# Fitting an antibody Fv to the helices of an acyl carrier protein

A lysine on the last helix of this acyl carrier protein, from Sporomusaceae, offers a positive charge beside a patch of small hydrophobic side chains edged with glutamates. Our binder is an antibody Fv that covers both. Nothing here is measured: every structure and every outcome is a prediction.

Target: MDVNEIEKVIRGILAERVPGLKAEDIAPQAELSSLGLDSLAFSWVLADMEEAFDIVMQGSDILHLKTLAAAVEYVAKRLQKA

Starting Fv: VH: EVKLHQSGAELVNPGASVKISCKAPGYEDTFYFYEWVKQRPGHGLEWIGEIFEQYGYTNYNEKFKDKATFTADTSSNTAYMQLSSLTSDDSAVYYCAKGNFGYWGQGTTVTVSS VL: DIELTQSPSSMYASLGERVTITCKASQDQYEPLNWFQQKPGKSPKTLIYHSKQVADGVPSRFSGSGSGQDYSLIISSLEFEDMGIYYCLQEDLSDSTFGGGTKLELK

Modelled complex:
């Protein structure tokens, strides 16, 4: 999966779970917590990412998902093969 | 076997800086990170850190955060590592890797003169 | 963060022998572990990624096992060309750590 596709999917997930948030308006380095994500919405975001990317995520992985850029990096790490 | 091309050997004075290049043969949509690895003569491998090419996002081993600086030029498929304030402990072979370490450079020997 | 203790630091083995090299992490983590082979004067070569996945072009006698804190590289039947130094790597999202290496020599 191309990294631009990874970003697009994550932007869509975030925009769907935060009322009034537009996918294109998310700055890559902005703190996701400042975008109106509560703990329930964030749990749904993790579940949506697991489904979209076919990966297994743990509750502790939330610590690595502070920004859009960090989330894209996390998924890229999980999808890469040798 | 070796798919990445690194810049040539460096002989440098203490206190100087050196910049090592690592050129990938082309873009691959699943090769997201350049990895950097140090190996002193007679020693094991040490992970220096990595750069996520998309955003230039870097992760450094704490031991090297004040020693190494990573950059990447996506238009030329080239990553760079700068080592600063060189001492004899920095004399080593430095490797880059990509594709989850599936592809390695040939190594760049840095020798800090005494 | 994670310490990796690789065992043994060196060993001798005979052709055709089953060889096991271990890597123990200092704490449980759900993170990929990789195995590498390095021959004198050469770049490292990836053997195993994501703990158990055999890299392209690696002979089927190599396998990886383990999870959590305890990981092993297994060579089912040692060949002469398998001599060299083996390393494990624990990838963390923001930091990664190599094991100390295992030198494998012909007995």
């Amino acid at each position: 999966m191309d990294v631009n596709e990874i970003e697009k999917v994550i932007r869509g997930i975030l925009a769907e779970r935060v009322p009034g948030l537009k996918a294109e308006d998310i700055a890559p380095q902005a703190e996701l917590s400042s975008l109106g994500l509560d703990s329930l919405a964030f749990s749904w975001v993790l579940a949506d990412m697991e489904e979209a990317f076919d990966i297994v995520m743990q509750g502790s992985d939330i610590l690595h998902l502070k920004t859009l850029a960090a989330a894209v990096e996390y998924v890229a790490k999980r999808l890469q093969k040798a | 076997e070796v798919k990445l091309h690194q810049s040539g050997a460096e002989l440098v004075n203490p206190g100087a800086s050196v910049k090592i290049s690592c050129k990938a043969p082309g873009y691959e949509d699943t090769f997201y990170f350049y990895e950097w690895v140090k190996q002193r003569p007679g020693h094991g491998l040490e992970w220096i850190g990595e750069i996520f090419e998309q955003y230039g996002y870097t992760n450094y081993n704490e031991k090297f955060k004040d020693k190494a600086t990573f950059t990447a030029d996506t238009s030329s498929n080239t990553a760079y590592m700068q080592l600063s304030s060189l001492t004899s402990d920095d004399s080593a072979v430095y490797y880059c890797a990509k594709g989850n370490f599936g592809y390695w450079g040939q190594g760049t020997t840095v020798t800090v003169s005494s | 963060d994670i310490e990796l203790t690789q065992s043994p630091s060196s060993m001798y083995a005979s052709l055709g022998e089953r060889v096991t090299i271990t890597c123990k992490a200092s704490q449980d983590q759900y993170e990929p572990l990789n195995w590498f082979q390095q021959k004198p004067g050469k770049s490292p070569k990836t053997l195993i990624y994501h703990s158990k996945q055999v890299a392209d072009g690696v002979p089927s006698r190599f396998s990886g096992s383990g999870s959590g804190q305890d990981y092993s590289l297994i060579i089912s039947s040692l060949e002469f060309e398998d001599m060299g130094i083996y390393y494990c790597l624990q990838e963390d999202l923001s930091d990664s750590t190599f094991g100390g290496g295992t030198k494998l020599e012909l007995k």

H: and L: mark the binder's heavy and light chains, and residues without a prefix are the target's. Numbering is sequential along each chain.

That lysine, Lys77, forms salt bridges with H:Glu35 and H:Glu50. Beside it, H:Tyr32, H:Phe33, H:Phe52 and H:Tyr55 cover Val3, Ala69, Val72 and Ala76, while the light chain reaches the target's C-terminus. The starting Fv is our first running best.

## Design 1: H:Phe52, H:Gln54 and H:Gly99

We swap H:phenylalanine 52 to serine and H:glutamine 54 to glutamate in CDR-H2, and H:glycine 99 to alanine in CDR-H3. Against the target, this variant is predicted to perform far worse than the running best.

It has no reliable pose, so we can only reason from the old contacts. H:Phe52 covers Val3, Val72, Glu73 and Ala76, a surface serine is too small to span. H:Gln54 hydrogen-bonds to Asn4, and a glutamate there would bring negative charge near Glu7. H:Gly99 only grazes the C-terminus. Any of the swaps could contribute.

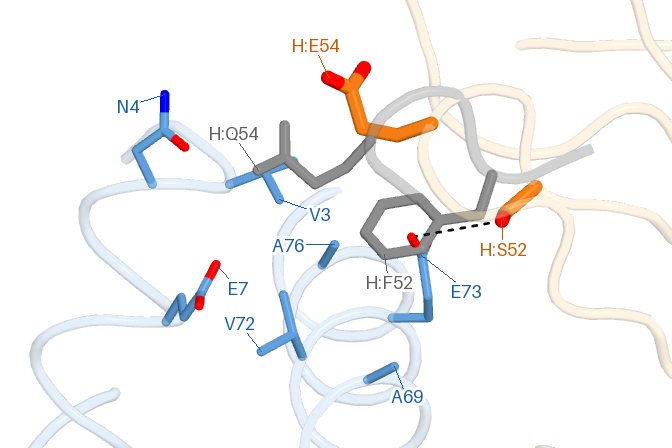
H:Phe52 to serine and H:Gln54 to glutamate near Val3, Asn4, Val72 and Glu73, with old side chains gray, new ones orange and target residues blue. These views use one predicted model apiece and draw its polar contacts as dashes; only those that persist from model to model count as bonds in the text.

## Design 2: H:Tyr32 and H:Tyr55

The swaps are H:tyrosine 32 to isoleucine in CDR-H1 and H:tyrosine 55 to histidine in CDR-H2. Together they are expected to weaken binding sharply.

Again the model cannot place the binder with confidence. H:Tyr32 hydrogen-bonds to the Met1 backbone and lies against Val3, Ile6, Ala76 and Gln80. H:Tyr55 bonds to Glu7 and covers Ala69 and Val72. Both replacements are shorter and may miss these partners, though we cannot divide the blame.

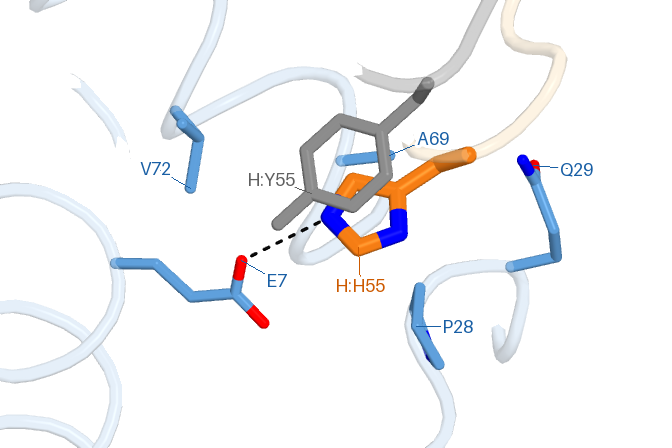
H:Tyr55 to histidine, with Glu7, Pro28, Ala69 and Val72.

## Design 3: H:Asp29 and H:Tyr32

Within CDR-H1, we take H:aspartate 29 to tyrosine and H:tyrosine 32 to proline. Given this pair, the model expects diminished binding.

The original residues meet the target's N-terminus, with H:Asp29 against Asp2, and the variant has no trustworthy pose to compare. Proline removes the aromatic ring and constrains the backbone, so a reshaped loop is plausible, but the new tyrosine could matter too.

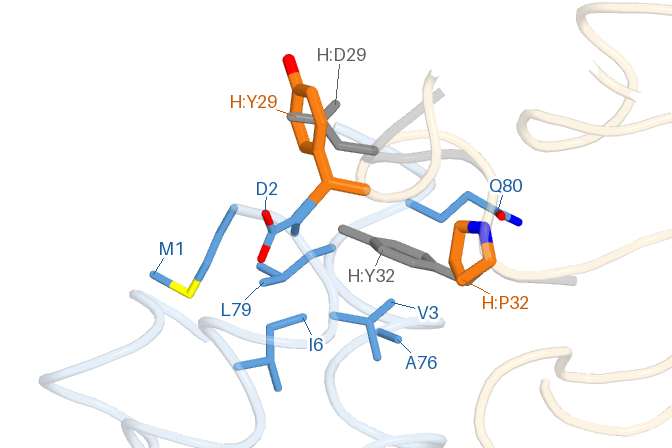
H:Tyr32 to proline and H:Asp29 to tyrosine, with Met1, Asp2, Val3, Ala76 and Gln80.

## Design 4: L:Asp56

With L:aspartate 56 to tyrosine, in CDR-L2, the Fv is predicted to be a weaker binder than the running best.

The aspartate just brushes Ala82, and the tyrosine finds no lasting partner. Elsewhere, L:Tyr30 leaves Gln58 and L:Tyr49 leaves Lys81, while L:Pro32 and the L:Asp92 backbone pick up Lys81. This suggests a shifted light chain, but the contacts do not clearly explain the loss.

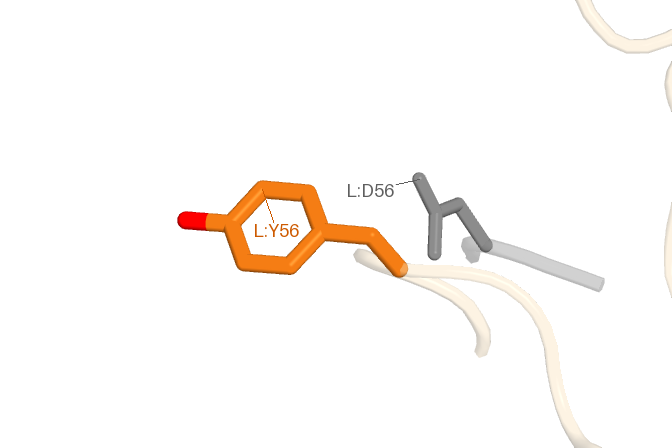
L:Asp56 to tyrosine, with no target residue near enough to draw.

## Design 5: H:Tyr57

Here we swap H:tyrosine 57 to serine in CDR-H2. The variant is predicted to perform far better than the running best.

The tyrosine rests against Glu73, whereas the serine hydrogen-bonds to it. A small hydroxyl side chain seems to suit this carboxylate better than a bulky ring. H:Gln54 also gains a hydrogen bond to Glu7, perhaps because the loop can settle closer. We carry H:Ser57 forward in the new running best.

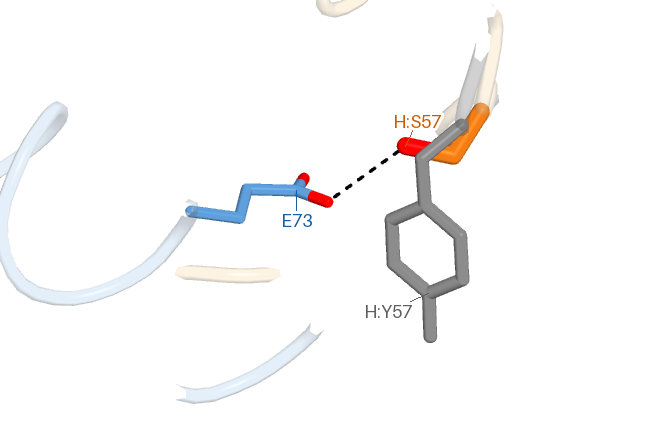
H:Tyr57 to serine, beside Glu73.

## Design 6: H:Glu28

Changing H:glutamate 28 to asparagine, in CDR-H1, is expected to leave binding about as it is.

Neither side chain holds a steady contact with the target, which probably explains why removing the charge matters so little. A backbone hydrogen bond appears between H:Asp29 and Val3, without evident benefit. We keep the glutamate.

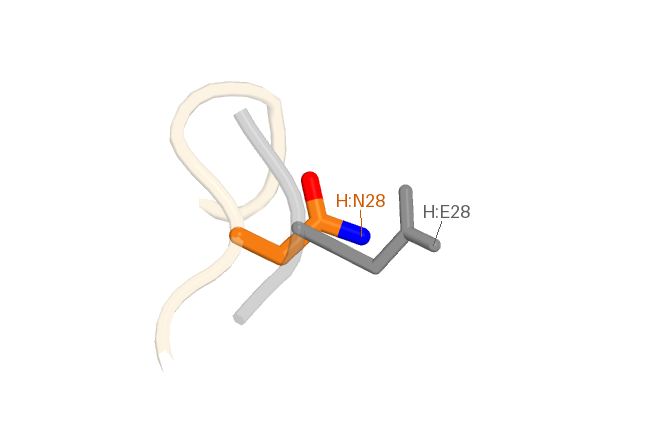
H:Glu28 to asparagine, with no target residue close enough to show.

## Design 7: H:Gln54 and L:Leu93

We combine H:glutamine 54 to methionine with L:leucine 93 to tyrosine in CDR-L3. The model expects reduced binding.

Methionine touches Val3 and Glu7 but cannot keep the glutamine's hydrogen bonds to Asn4 and Glu7. The tyrosine retains the leucine's contacts with His64 and Tyr74 and adds a bond to the Ala70 backbone. Meanwhile CDR-H1 loses touch with Asp2 and Ile6. The cost could come from either swap.

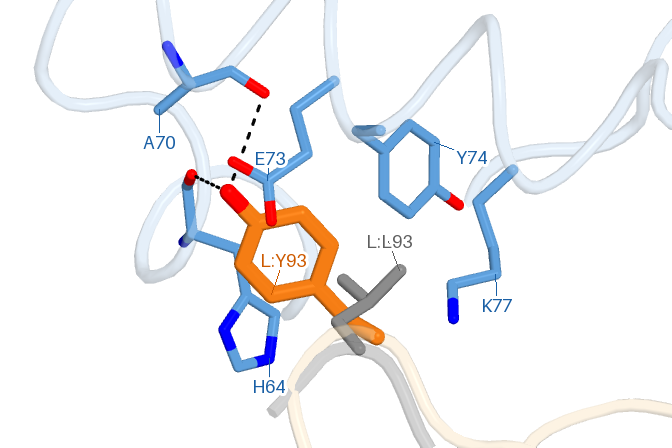
L:Leu93 to tyrosine, with His64, Ala70, Tyr74 and Lys77.

## Design 8: H:Gly99

Carrying H:glycine 99 to aspartate, the Fv is predicted to bind more weakly than the running best.

Glycine skims Lys81 and Ala82. Aspartate adds only a glancing contact with Gln80 and forms no salt bridge to Lys81. It may be crowding the loop with an unpaired charge.

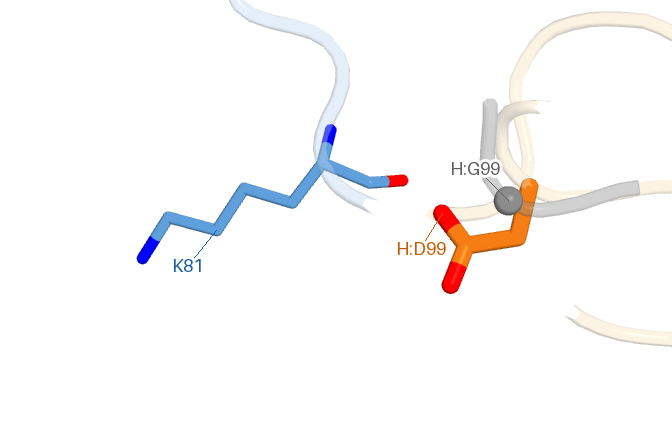
H:Gly99 to aspartate, near Lys81.

## Design 9: H:Gly99

At the same position, we swap H:glycine 99 to asparagine. This variant is predicted to perform worse than the running best.

The amide does hydrogen-bond to the Lys81 backbone, yet that is not enough. Since a neutral side chain also loses, charge alone is an unlikely explanation. I suspect CDR-H3 needs glycine's small size or backbone freedom here.

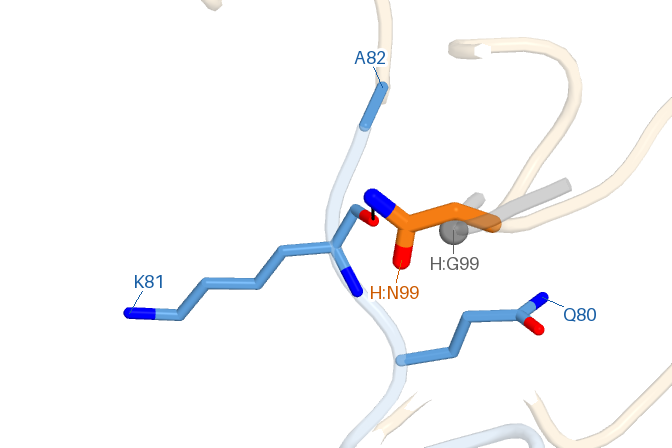
H:Gly99 to asparagine, with Gln80, Lys81 and Ala82.

## Design 10: H:Gln54

Swapping H:glutamine 54 to phenylalanine is expected to leave binding essentially unchanged.

The ring lies across Val3, Asn4 and Glu7, giving up the glutamine's hydrogen bonds to the latter two. Broader packing appears to offset the lost polar contacts, so those bonds are not indispensable. The running best keeps glutamine.

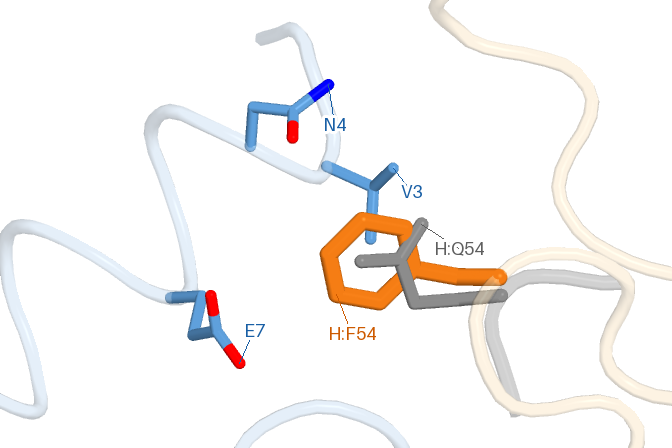
H:Gln54 to phenylalanine, with Val3, Asn4 and Glu7.

## Design 11: H:Gly99 and L:Asp56

Given H:glycine 99 to isoleucine together with L:aspartate 56 to methionine, the model expects greatly diminished binding.

Both original residues lightly touch the target's C-terminus, and neither replacement keeps a stable contact. A branched side chain would be awkward if the loop needs glycine, but the other swap tried at L:Asp56 was also unfavorable, so both may contribute.

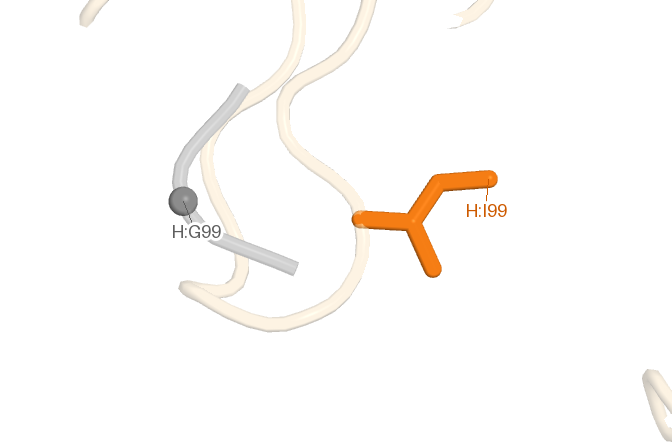
H:Gly99 to isoleucine, with the old binder laid onto the new pose and no target residue close enough to draw.

## Design 12: H:Asn100

With H:asparagine 100 to glycine, in CDR-H3, the Fv is expected to be a weaker binder than the running best.

The asparagine nestles against Gln80, Lys81 and Ala82, while glycine offers only a backbone hydrogen bond to Gln80. Farther away, H:Gln54 loses its bond to Glu7 and H:Tyr55 slips off Pro28. This side chain may help seat the whole Fv.

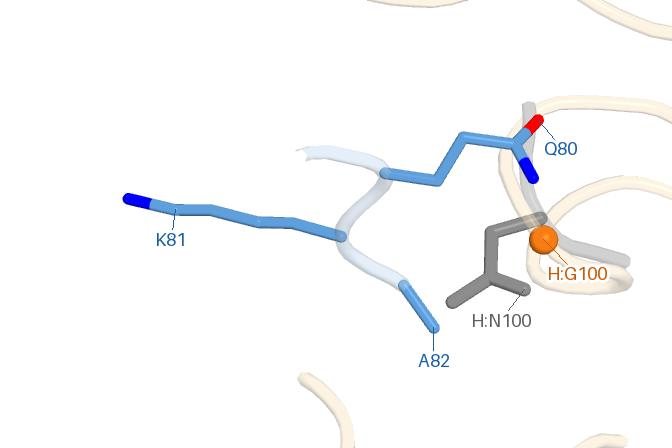
H:Asn100 to glycine, with Gln80, Lys81 and Ala82.

## Design 13: H:Phe33, H:Tyr55 and L:Tyr30

We swap H:phenylalanine 33 to glutamate, H:tyrosine 55 to methionine and, in CDR-L1, L:tyrosine 30 to phenylalanine. Against the target, the variant is predicted to fare worse than the running best.

H:Glu33 stays against Lys77 and bonds to Gln80, but abandons Glu73 and Ala76. H:Met55 still covers Ala69 and Val72, without the hydrogen bond to Glu7. L:Phe30 touches Ser60 in place of Gln58. H:Phe52 also comes off Val3 and Val72, suggesting a disturbed hydrophobic center, though no single swap can be held responsible.

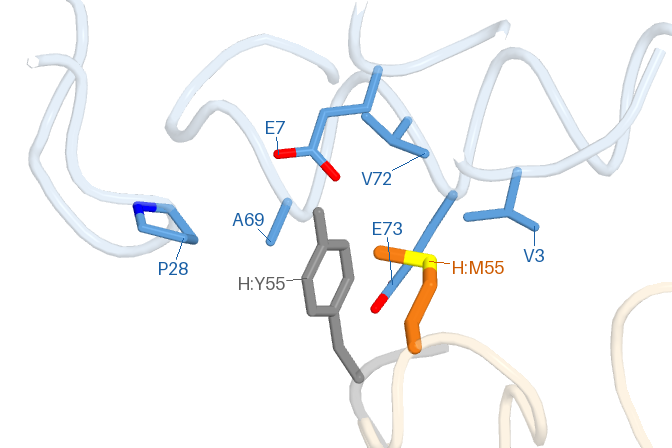
H:Tyr55 to methionine, with Val3, Glu7, Ala69, Val72 and Glu73.

## Design 14: H:Gln54 and L:Tyr49

We pair H:glutamine 54 to tyrosine with L:tyrosine 49 to histidine in the framework. These swaps are expected to improve binding.

H:Tyr54 covers Val3, Asn4 and Glu7, as phenylalanine did, while keeping hydrogen bonds to Asn4 and Glu7. L:His49 gives up the old contacts with Lys81 and Ala82. In turn, Lys81 gains a salt bridge with L:Glu31, plus packing and a backbone hydrogen bond with L:His50. Either region could supply the gain, and both swaps enter the running best.

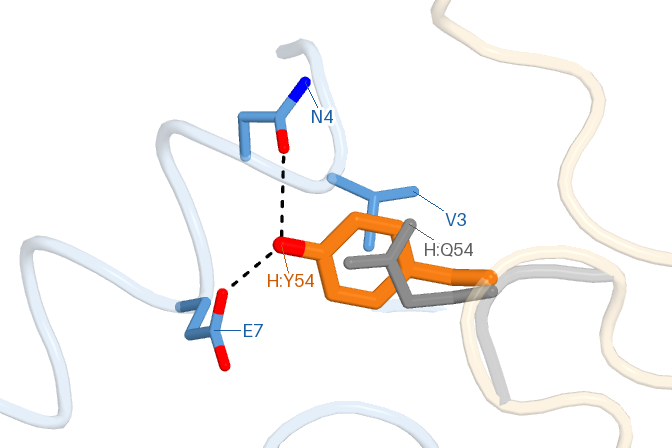
H:Gln54 to tyrosine, with Val3, Asn4 and Glu7.

## Design 15: H:Tyr32, H:Asn59 and L:Asp92

The swaps are H:tyrosine 32 to arginine, H:asparagine 59 to tryptophan in CDR-H2, and L:aspartate 92 to glutamate in CDR-L3. Given these, the model expects improved binding.

H:Arg32 keeps only Val3 among the tyrosine's partners, but its neighbors step in. H:Thr30 meets Asp2 and pairs backbone to backbone with Val3, and H:Phe31 reaches Ala76. H:Trp59 rests on Glu73 where asparagine hydrogen-bonded, and L:Glu92 preserves the backbone bond to Lys81. A reseated CDR-H1 is a plausible reason for the gain, although no swap is tested alone. All three are carried forward.

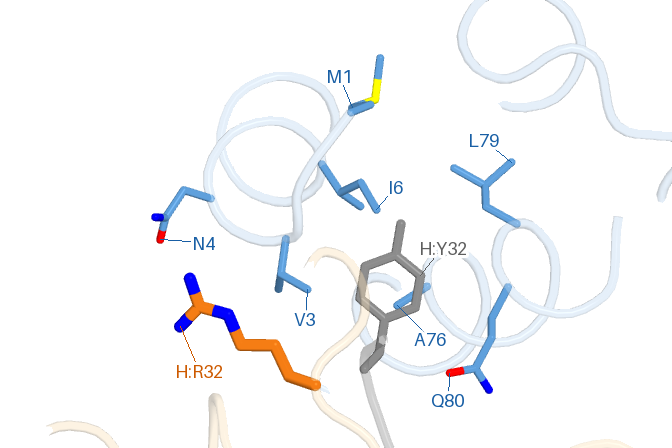
H:Tyr32 to arginine, with Met1, Val3, Ile6, Ala76 and Gln80.

## What this target wants

Design 15 is the overall best, predicted to bind far better than the starting Fv, with a confidently modelled interface. It carries H:Arg32, H:Tyr54, H:Ser57, H:Trp59, L:His49 and L:Glu92.

Final Fv: VH: EVKLHQSGAELVNPGASVKISCKAPGYEDTFRFYEWVKQRPGHGLEWIGEIFEYYGSTWYNEKFKDKATFTADTSSNTAYMQLSSLTSDDSAVYYCAKGNFGYWGQGTTVTVSS VL: DIELTQSPSSMYASLGERVTITCKASQDQYEPLNWFQQKPGKSPKTLIHHSKQVADGVPSRFSGSGSGQDYSLIISSLEFEDMGIYYCLQEELSDSTFGGGTKLELK

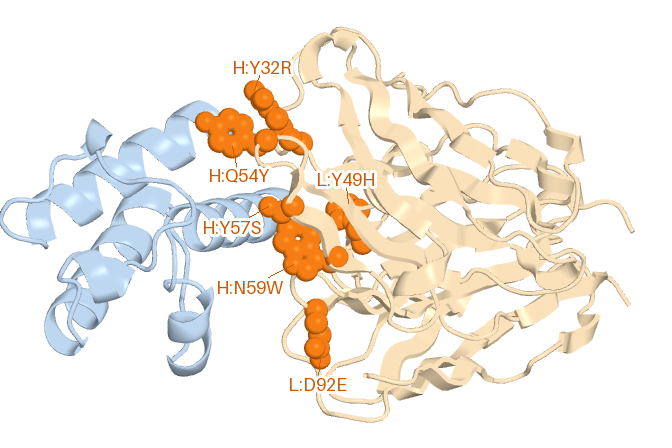
The final complex, with the target pale blue, the binder pale orange and side chains that differ from the start as orange spheres.

The predictions favor aromatic cover over Val3, Ala69, Val72 and Ala76, supplied by H:Phe31, H:Phe33, H:Phe52 and H:Tyr55. At the polar rim, they favor hydroxyls: tyrosines at H:54 and H:55 for Asn4 and Glu7 and, on the clearest evidence, a small serine at H:57 for Glu73. The best model also pairs the lysines with carboxylates, Lys77 with H:Glu35 and H:Glu50 and Lys81 with L:Glu91, though these residues are never varied.

The predictions argue against adding a side chain at H:Gly99, removing that of H:Asn100, or putting bulk at L:Asp56. Replacing H:Phe33, H:Phe52 or H:Tyr55 also looks risky, although that evidence comes only from combined swaps. H:Tyr32 can give way, at least in the final combination, where neighboring residues take over part of its surface.